Interviewer: The target is the PH domain of bovine growth factor receptor-bound protein 14, and the binder is a 126-residue nanobody.

Target sequence: YPEIHGFLHAKEQGKKSWKKIYFLLRRSGLYFSTKGTSKEPRHLQFFSEFGNSDIYVSLAGKKKHGAPTNYGFCFKPNKAGGPRDLKMLCAEEEQSRTCWVTAIRLLKY

Starting nanobody: EVQLVESGGGVVQPGGSLRLSCAASGFTLSRNNMYWYRQAAGIERELIASILSGGLISYVDSVKGRFTISRDNSENTMYLQMNSLRAEDTGLYYCAKPKFDPGSFDTYDSNDDPVWGQGTLVTVSS

Predicted starting complex, target first:
């Protein structure tokens, strides 16, 4: 399966700000690096799993959410009684977003 | 209070096996990245195995295929199954966790100063 990695902008939970963070796609979920582009296990943090979330594209992120780009996608929890907060990401380019969303959907389904 | 207690160390012949345990209290083990380190005499502590909160498992090359990290969330305990032990595996084995539970995008290296257990000694000799 694809091991996609690269920078994405991630919306900070409960804040209006976004951070540019290095993300890594694995079979077990989406992870990010706490130290630059390091892939060392001690520098990785878990971001989201795929089974309990729907993944969809976000088109007006700059206007609606203050995102750095309009090439957004997000994880919406679909488990009843669980967390309801969206996890919002955006890519620098449309093709990058497509690549991430396609790869995540392949791992989810 | 956060506490990590290692056990299961001992003396074993080359080719033998040991199972180390790391009992955690004061936090939920499955919500944390968890690590095994080892320290041989005259050498700095070496990260040898990890299990991240999302389930991602990693090993250093010197133990791949011989050691298996696992956890039992109902017992709040992490394990290291060590097979095909060699003299070079002799040392003090520690479990560790990040000192802080970082926020989703905290960029601090929380492993610069982890929480350590007391260690359990493994001696591999004929």
């Amino acid at each position: 399966y694809p091991e996609i990695h690269g920078f994405l902008h991630a919306k900070e939970q409960g804040k209006k700000s976004w951070k540019k963070i290095y993300f890594l796609l694995r079979r077990s979920g989406l992870y990010f690096s706490t130290k630059g582009t390091s892939k060392e296990p001690r520098h990785l943090q878990f971001f989201s799993e795929f089974g309990n979330s729907d993944i969809y594209v976000s088109l007006a992120g700059k206007k609606k959410h203050g995102a750095p780009t309009n090439y957004g996608f997000c994880f919406k929890p679909n488990k009843a009684g669980g967390p309801r907060d969206l996890k919002m990401l955006c890519a620098e380019e449309e093709q990058s977003r497509t690549c991430w969303v396609t790869a995540i959907r392949l791992l989810k389904y | 209070e956060v506490q990590l207690v290692e056990s299961g160390g001992g003396v074993v012949q080359p080719g033998g096996s040991l199972r180390l345990s790391c009992a955690a209290s004061g936090f939920t083990l499955s919500r944390n990245n968890m690590y095994w380190y080892r320290q041989a005499a005259g050498i700095e502590r070496e990260l040898i195995a990890s299990i991240l909160s999302g389930g991602l498992i990693s090993y250093v090359d010197s133990v791949k295929g011989r050691f298996t990290i696992s956890r039992d969330n109902s017992e709040n305990t992490m394990y290291l199954q060590m097979n095909s032990l060699r003299a070079e595996d002799t040392g003090l084995y520690y479990c560790a966790k990040p000192k802080f539970d970082p926020g989703s995008f905290d960029t601090y290296d929380s492993n610069d100063d982890p929480v350590w257990g007391q260690g359990t000694l493994v001696t591999v000799s004929s």

Where do they meet?

Designer: The structures and binding effects are all computed, not measured, and may be mistaken. Numbering runs sequentially along each chain, without an antibody scheme. The target's site includes strand residues Tyr31, Phe32 and Leu44 to Phe46, a helical turn from Pro41 to His43, and loop residues Thr34 and Lys35. Among the nanobody's binding loops, CDR1 meets target Arg42 and Leu44, CDR2 covers Tyr31, and CDR3 reaches Phe32 and Lys35.

Interviewer: How does the binder edit Phe105Glu change affinity?

Designer: It probably lowers it, according to the prediction. In CDR3, Phe105 rests against target Ala10, Glu12, Ile21, Phe32 and Phe47. The variant has no reliable pose, but a carboxylate seems ill suited to a largely nonpolar patch that already includes a glutamate.

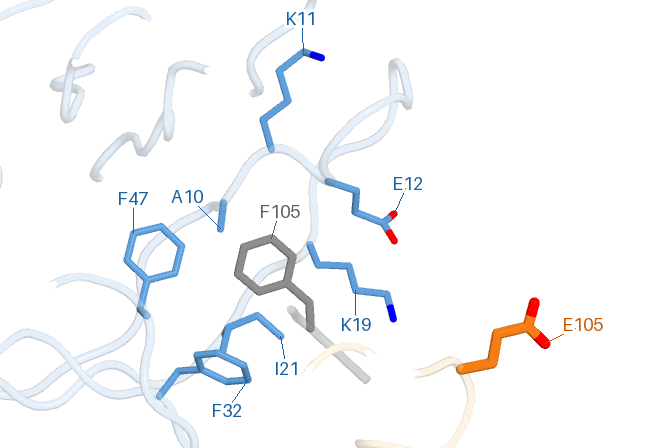
Phe105Glu overlaid on the earlier pose, with the old side chain gray, the new one orange, and target residues including Glu12 and Phe32 blue. Only one of the repeated predictions is pictured each time, with dashes for its possible hydrogen bonds; the text follows the consensus of the predictions, so the two can differ.

Interviewer: If Leu56Gly+Ser104Leu were the only difference, would binding remain the same?

Designer: No, it is expected to decrease. Leu56 in CDR2 lies against target Arg26 and Tyr31, while Ser104 in CDR3 grazes target Phe32. Glycine would give up that side-chain packing, though the new pose is uncertain and either edit could be responsible.

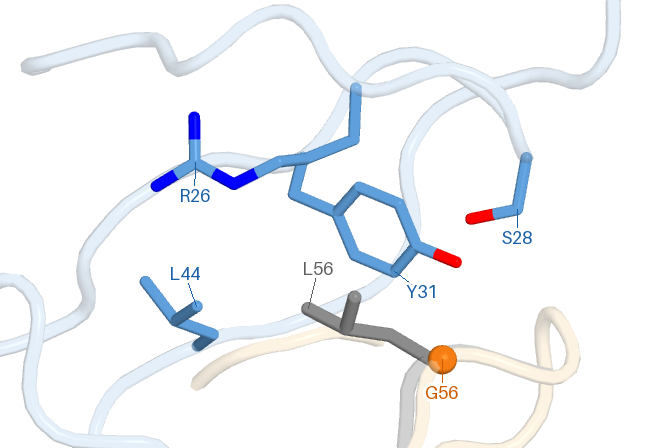
Leu56Gly overlaid on the earlier pose, near target Arg26 and Tyr31.

Interviewer: Is complex formation favoured or disfavoured by Leu52Glu?

Designer: Disfavoured, in the prediction. Leu52 in CDR2 nestles against target Tyr31 and Leu44. No clear pose emerges, but burying a charge against those side chains is probably costly.

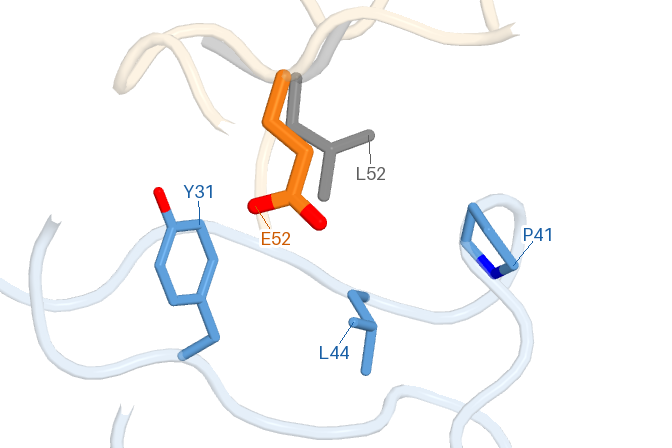
Leu52Glu overlaid on the earlier pose, near target Tyr31 and Leu44.

Interviewer: Assume Tyr35Thr is introduced. Is binding predicted to drop?

Designer: Yes, it is predicted to drop. Tyr35 in CDR1 leans on target Arg42. Threonine cannot be placed reliably, and may be too short to replace the ring.

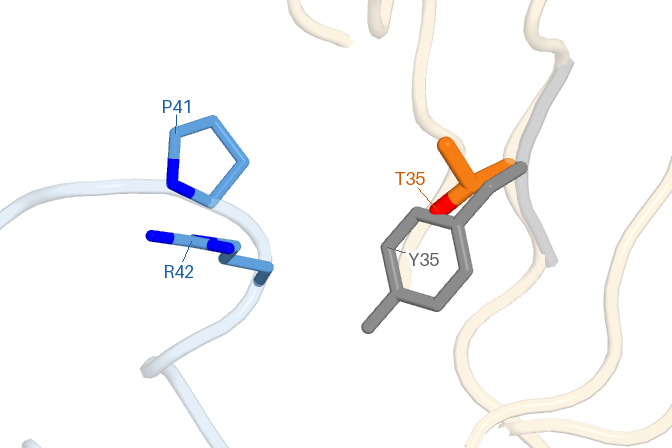
Tyr35Thr overlaid on the earlier pose, beside target Pro41 and Arg42.

Interviewer: Does Ser50Asp retain less affinity than the running best?

Designer: Yes, its predicted affinity is lower. Ser50 in CDR2 only brushes target Pro41. The new contacts are uncertain, but a larger, charged group may be hard to accommodate there.

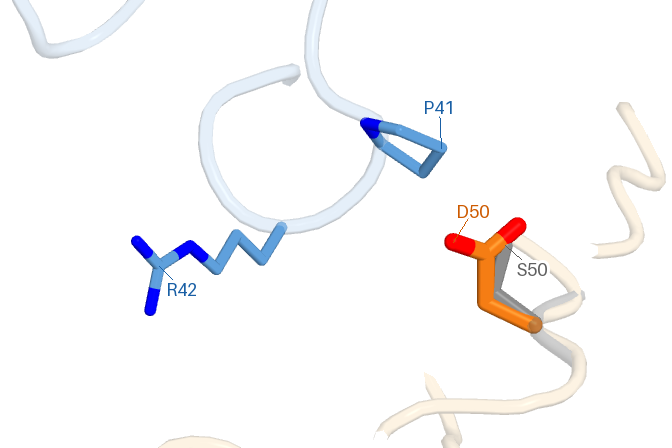
Ser50Asp overlaid on the earlier pose, beside target Pro41 and Arg42.

Interviewer: Does Tyr108Ala outperform the running best?

Designer: Yes, it is predicted to bind better. Tyr108 in CDR3 hardly reaches target Thr34, whereas alanine settles against it, perhaps because a small side chain lets the loop approach. This variant replaces the start as the running best.

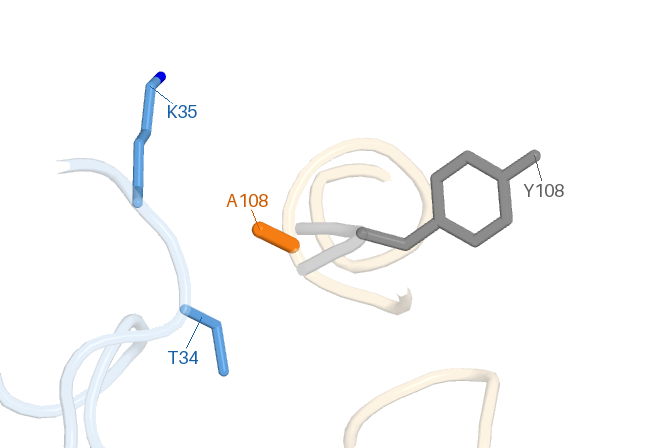
Tyr108Ala beside target Thr34 and Lys35.

Interviewer: How does Gly55Trp+Phe105Tyr change affinity?

Designer: Predicted affinity falls sharply. Gly55 in CDR2 skims target Ser28 and Tyr31, where tryptophan may not fit. Tyrosine adds a hydroxyl to the ring occupying the target's Phe32 patch. With no dependable pose, I cannot separate the two effects.

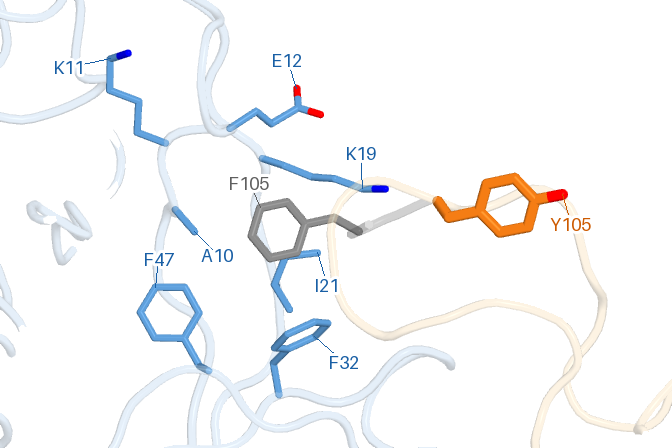
Phe105Tyr overlaid on the earlier pose, among target Ile21, Phe32 and Phe47.

Interviewer: Would binding remain the same with Ser50Asp+Ser53Phe?

Designer: No, it is expected to decrease greatly. These CDR2 serines lightly touch target Pro41 and Phe46 respectively, and their replacements have no settled placement. Ser50Asp is unfavourable alone in the starting design, so phenylalanine's share is unclear.

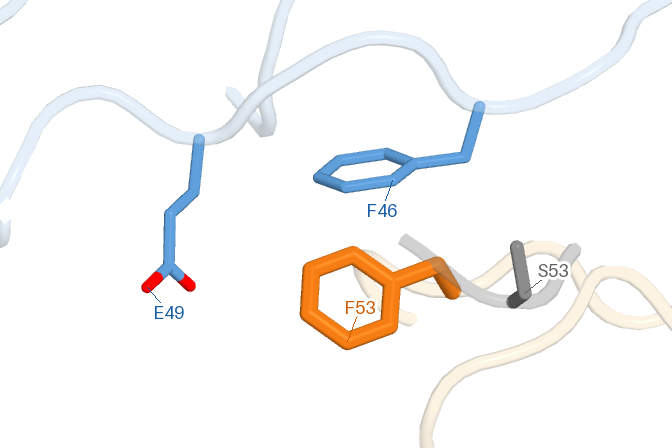
Ser53Phe beside target Phe46 and Glu49.

Interviewer: Is complex formation favoured or disfavoured by Phe105Ile+Asp112Asn?

Designer: Strongly disfavoured, as modelled. Isoleucine stays nonpolar but lacks the flat ring, while asparagine removes the charge behind a salt bridge from CDR3's Asp112 to target Arg42. Both losses could matter, though the resulting arrangement is uncertain.

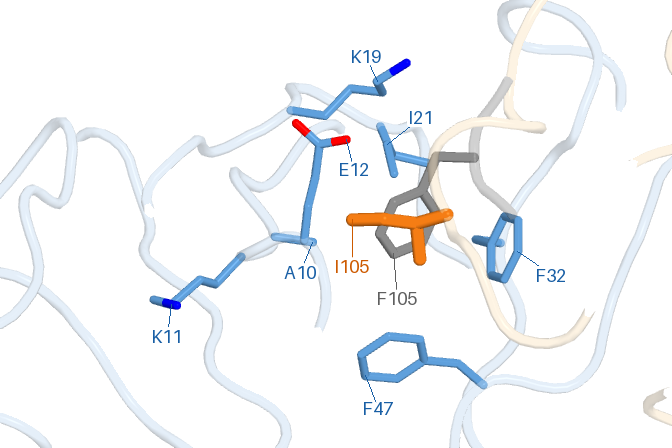
Phe105Ile among target Ala10, Ile21, Phe32 and Phe47.

Interviewer: Assume Tyr35Asp+Gly54Trp is introduced. Is binding predicted to drop?

Designer: Yes, a steep drop is predicted. Aspartate removes the ring lying against target Arg42. Gly54 in CDR2 hydrogen-bonds through its backbone to target Tyr31, an approach that tryptophan might obstruct. There is no trustworthy pose to check either idea.

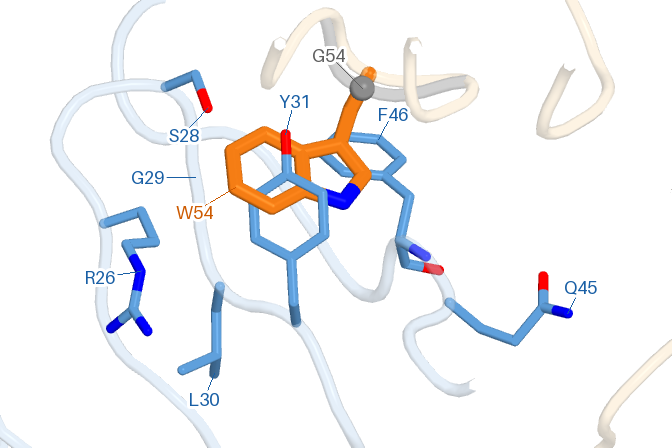
Gly54Trp overlaid on the earlier pose, near target Ser28, Tyr31 and Phe46.

Interviewer: Does Tyr35Ala retain less affinity than the running best?

Designer: Yes, far less in the prediction. Its pose is unresolved, but a methyl group could hardly cover target Arg42 as tyrosine does. Together with threonine's result, this suggests the position needs a large side chain.

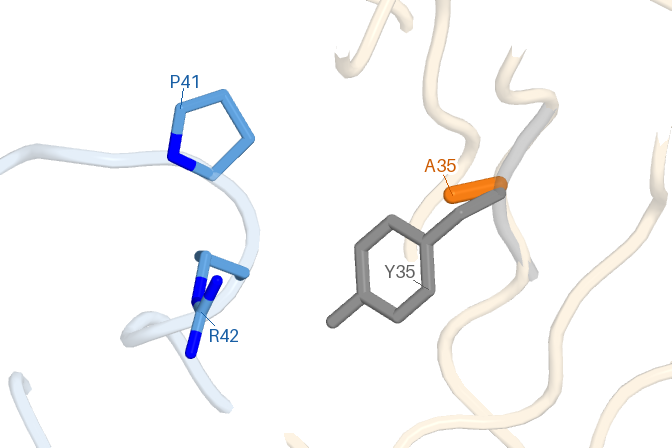
Tyr35Ala overlaid on the earlier pose, beside target Pro41 and Arg42.

Interviewer: Does Asn33Ser+Leu52Pro outperform the running best?

Designer: No, it is predicted to bind much worse. Asn33 in CDR1 hydrogen-bonds to the backbone of target Leu44, which binder Leu52 also contacts. Serine may fall short, and proline may distort CDR2, but the edits come together and yield no firm pose.

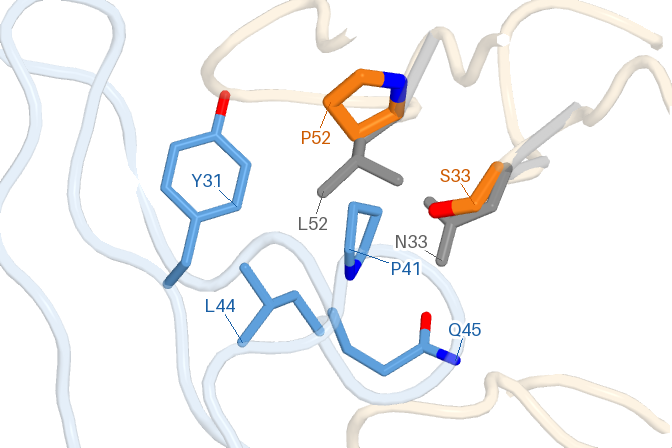
Asn33Ser+Leu52Pro overlaid on the earlier pose, near target Tyr31 and Leu44.

Interviewer: How does Ser53Val+Phe100Ile change affinity?

Designer: It probably raises it, according to the prediction. Valine sits against target Phe46, which serine only grazes. In CDR3, Ile100 brushes target Gln45, whereas Phe100 has no consistent contact. Elsewhere, target Lys19 loses its packing with binder Phe105 and its salt bridge with binder Asp106, though that aspartate also escapes the like charge of target Glu12. The new nonpolar contact is a plausible cause, but neither edit is isolated. Both carry forward.

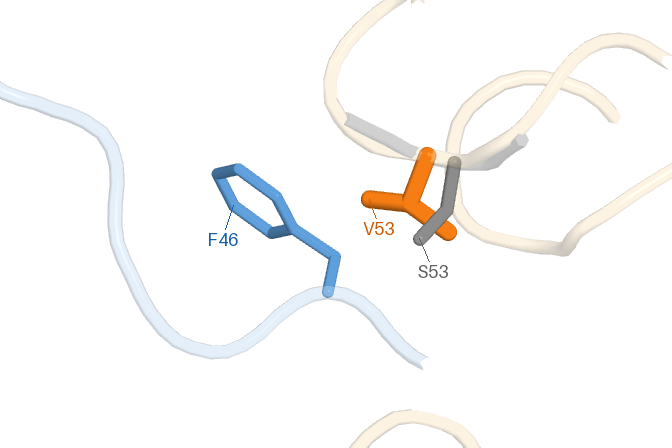
Ser53Val beside target Phe46.

Interviewer: If Gly54Ser+Asp106Tyr were the only difference from that running best, would binding remain the same?

Designer: No, a large decrease is expected. Gly54 makes its backbone hydrogen bond to target Tyr31, and binder Asp106 now just touches target Lys19 and Thr34. Added bulk at either position might disturb the fit, though the variant's placement is unclear.

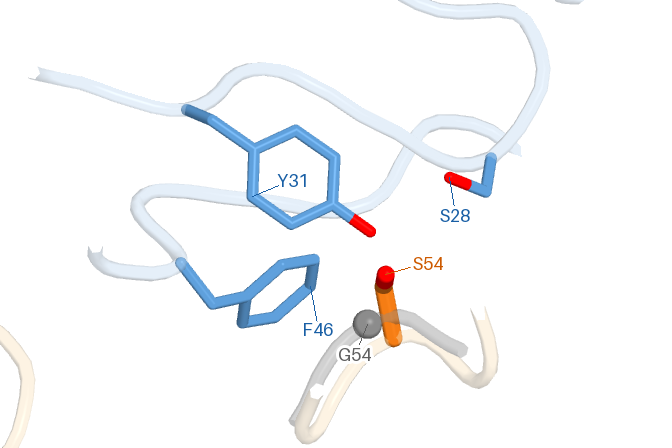
Gly54Ser overlaid on the earlier pose, near target Ser28, Tyr31 and Phe46.

Interviewer: Is complex formation favoured or disfavoured by Pro114Tyr?

Designer: Favoured, as modelled. Pro114 in CDR3 has no lasting contact, and tyrosine only skims target Arg42, so the benefit may come from the loop rearranging. Binder Gly103 gains a backbone hydrogen bond to target Gln45, and binder Thr107 bonds to the backbone of target Thr34. Binder Phe105 regains packing against target Lys19, but loses its hydrogen bond there and its packing with target Ala10 and Phe47. The edit joins the running best.

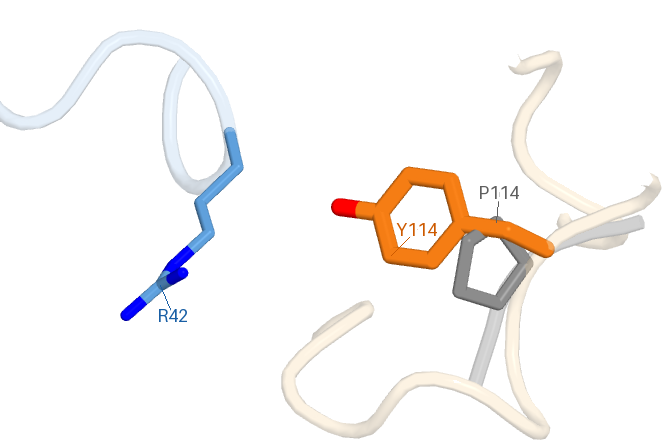
Pro114Tyr beside target Arg42.

Interviewer: Assume Ser104Asp is introduced. Is binding predicted to drop?

Designer: Yes, it is predicted to drop. Serine and aspartate both make glancing contact with target Phe32, Thr34 and Gln45. Binder Thr107 gains a hydrogen bond to target Thr34, while binder Asp109 loses packing against target His43. These shifts do not clearly explain the result.

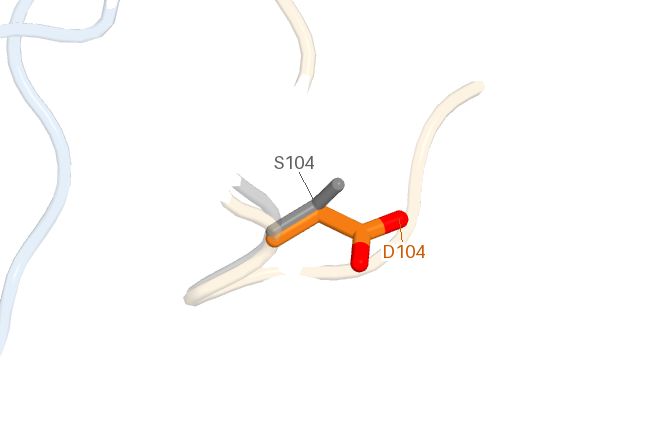
Ser104Asp, with no target residue close enough to be drawn.

Interviewer: Which design ranks best overall?

Designer: The one carrying Ser53Val+Phe100Ile+Tyr108Ala+Pro114Tyr. It is predicted to bind far better than the start, with a confidently modelled interface.

Its sequence: EVQLVESGGGVVQPGGSLRLSCAASGFTLSRNNMYWYRQAAGIERELIASILVGGLISYVDSVKGRFTISRDNSENTMYLQMNSLRAEDTGLYYCAKPKIDPGSFDTADSNDDYVWGQGTLVTVSS

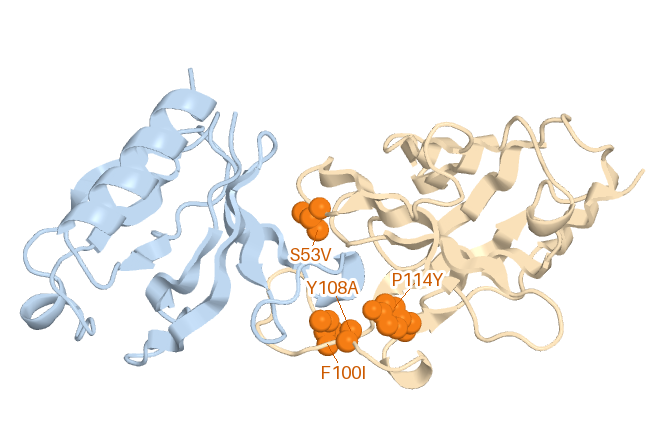
The whole final complex, with the target pale blue, the binder pale orange, and side chains that differ from the start as orange spheres.

Interviewer: What does this target want from a binder?

Designer: The predictions favour aromatic and nonpolar anchors: binder Phe105 against target Phe32, Tyr35 against target Pro41 and Arg42, and leucines at binder positions 52 and 56 around target Tyr31. Polar contacts surround them, with binder Asn33 bonding to the target's Leu44 backbone and binder Gly54 to target Tyr31. Binder Asp109 pairs with target Lys35 and His43, though no variant tests it.

At the binder's edges, they favour a small alanine at 108, tyrosine over proline at 114, and valine at 53 together with isoleucine at 100. They argue against acidic side chains at 50, 52, 104 and 105, and against shrinking Tyr35. More tentatively, since the evidence comes from paired edits, they favour keeping the glycines at 54 and 55, where CDR2 runs close to target Tyr31.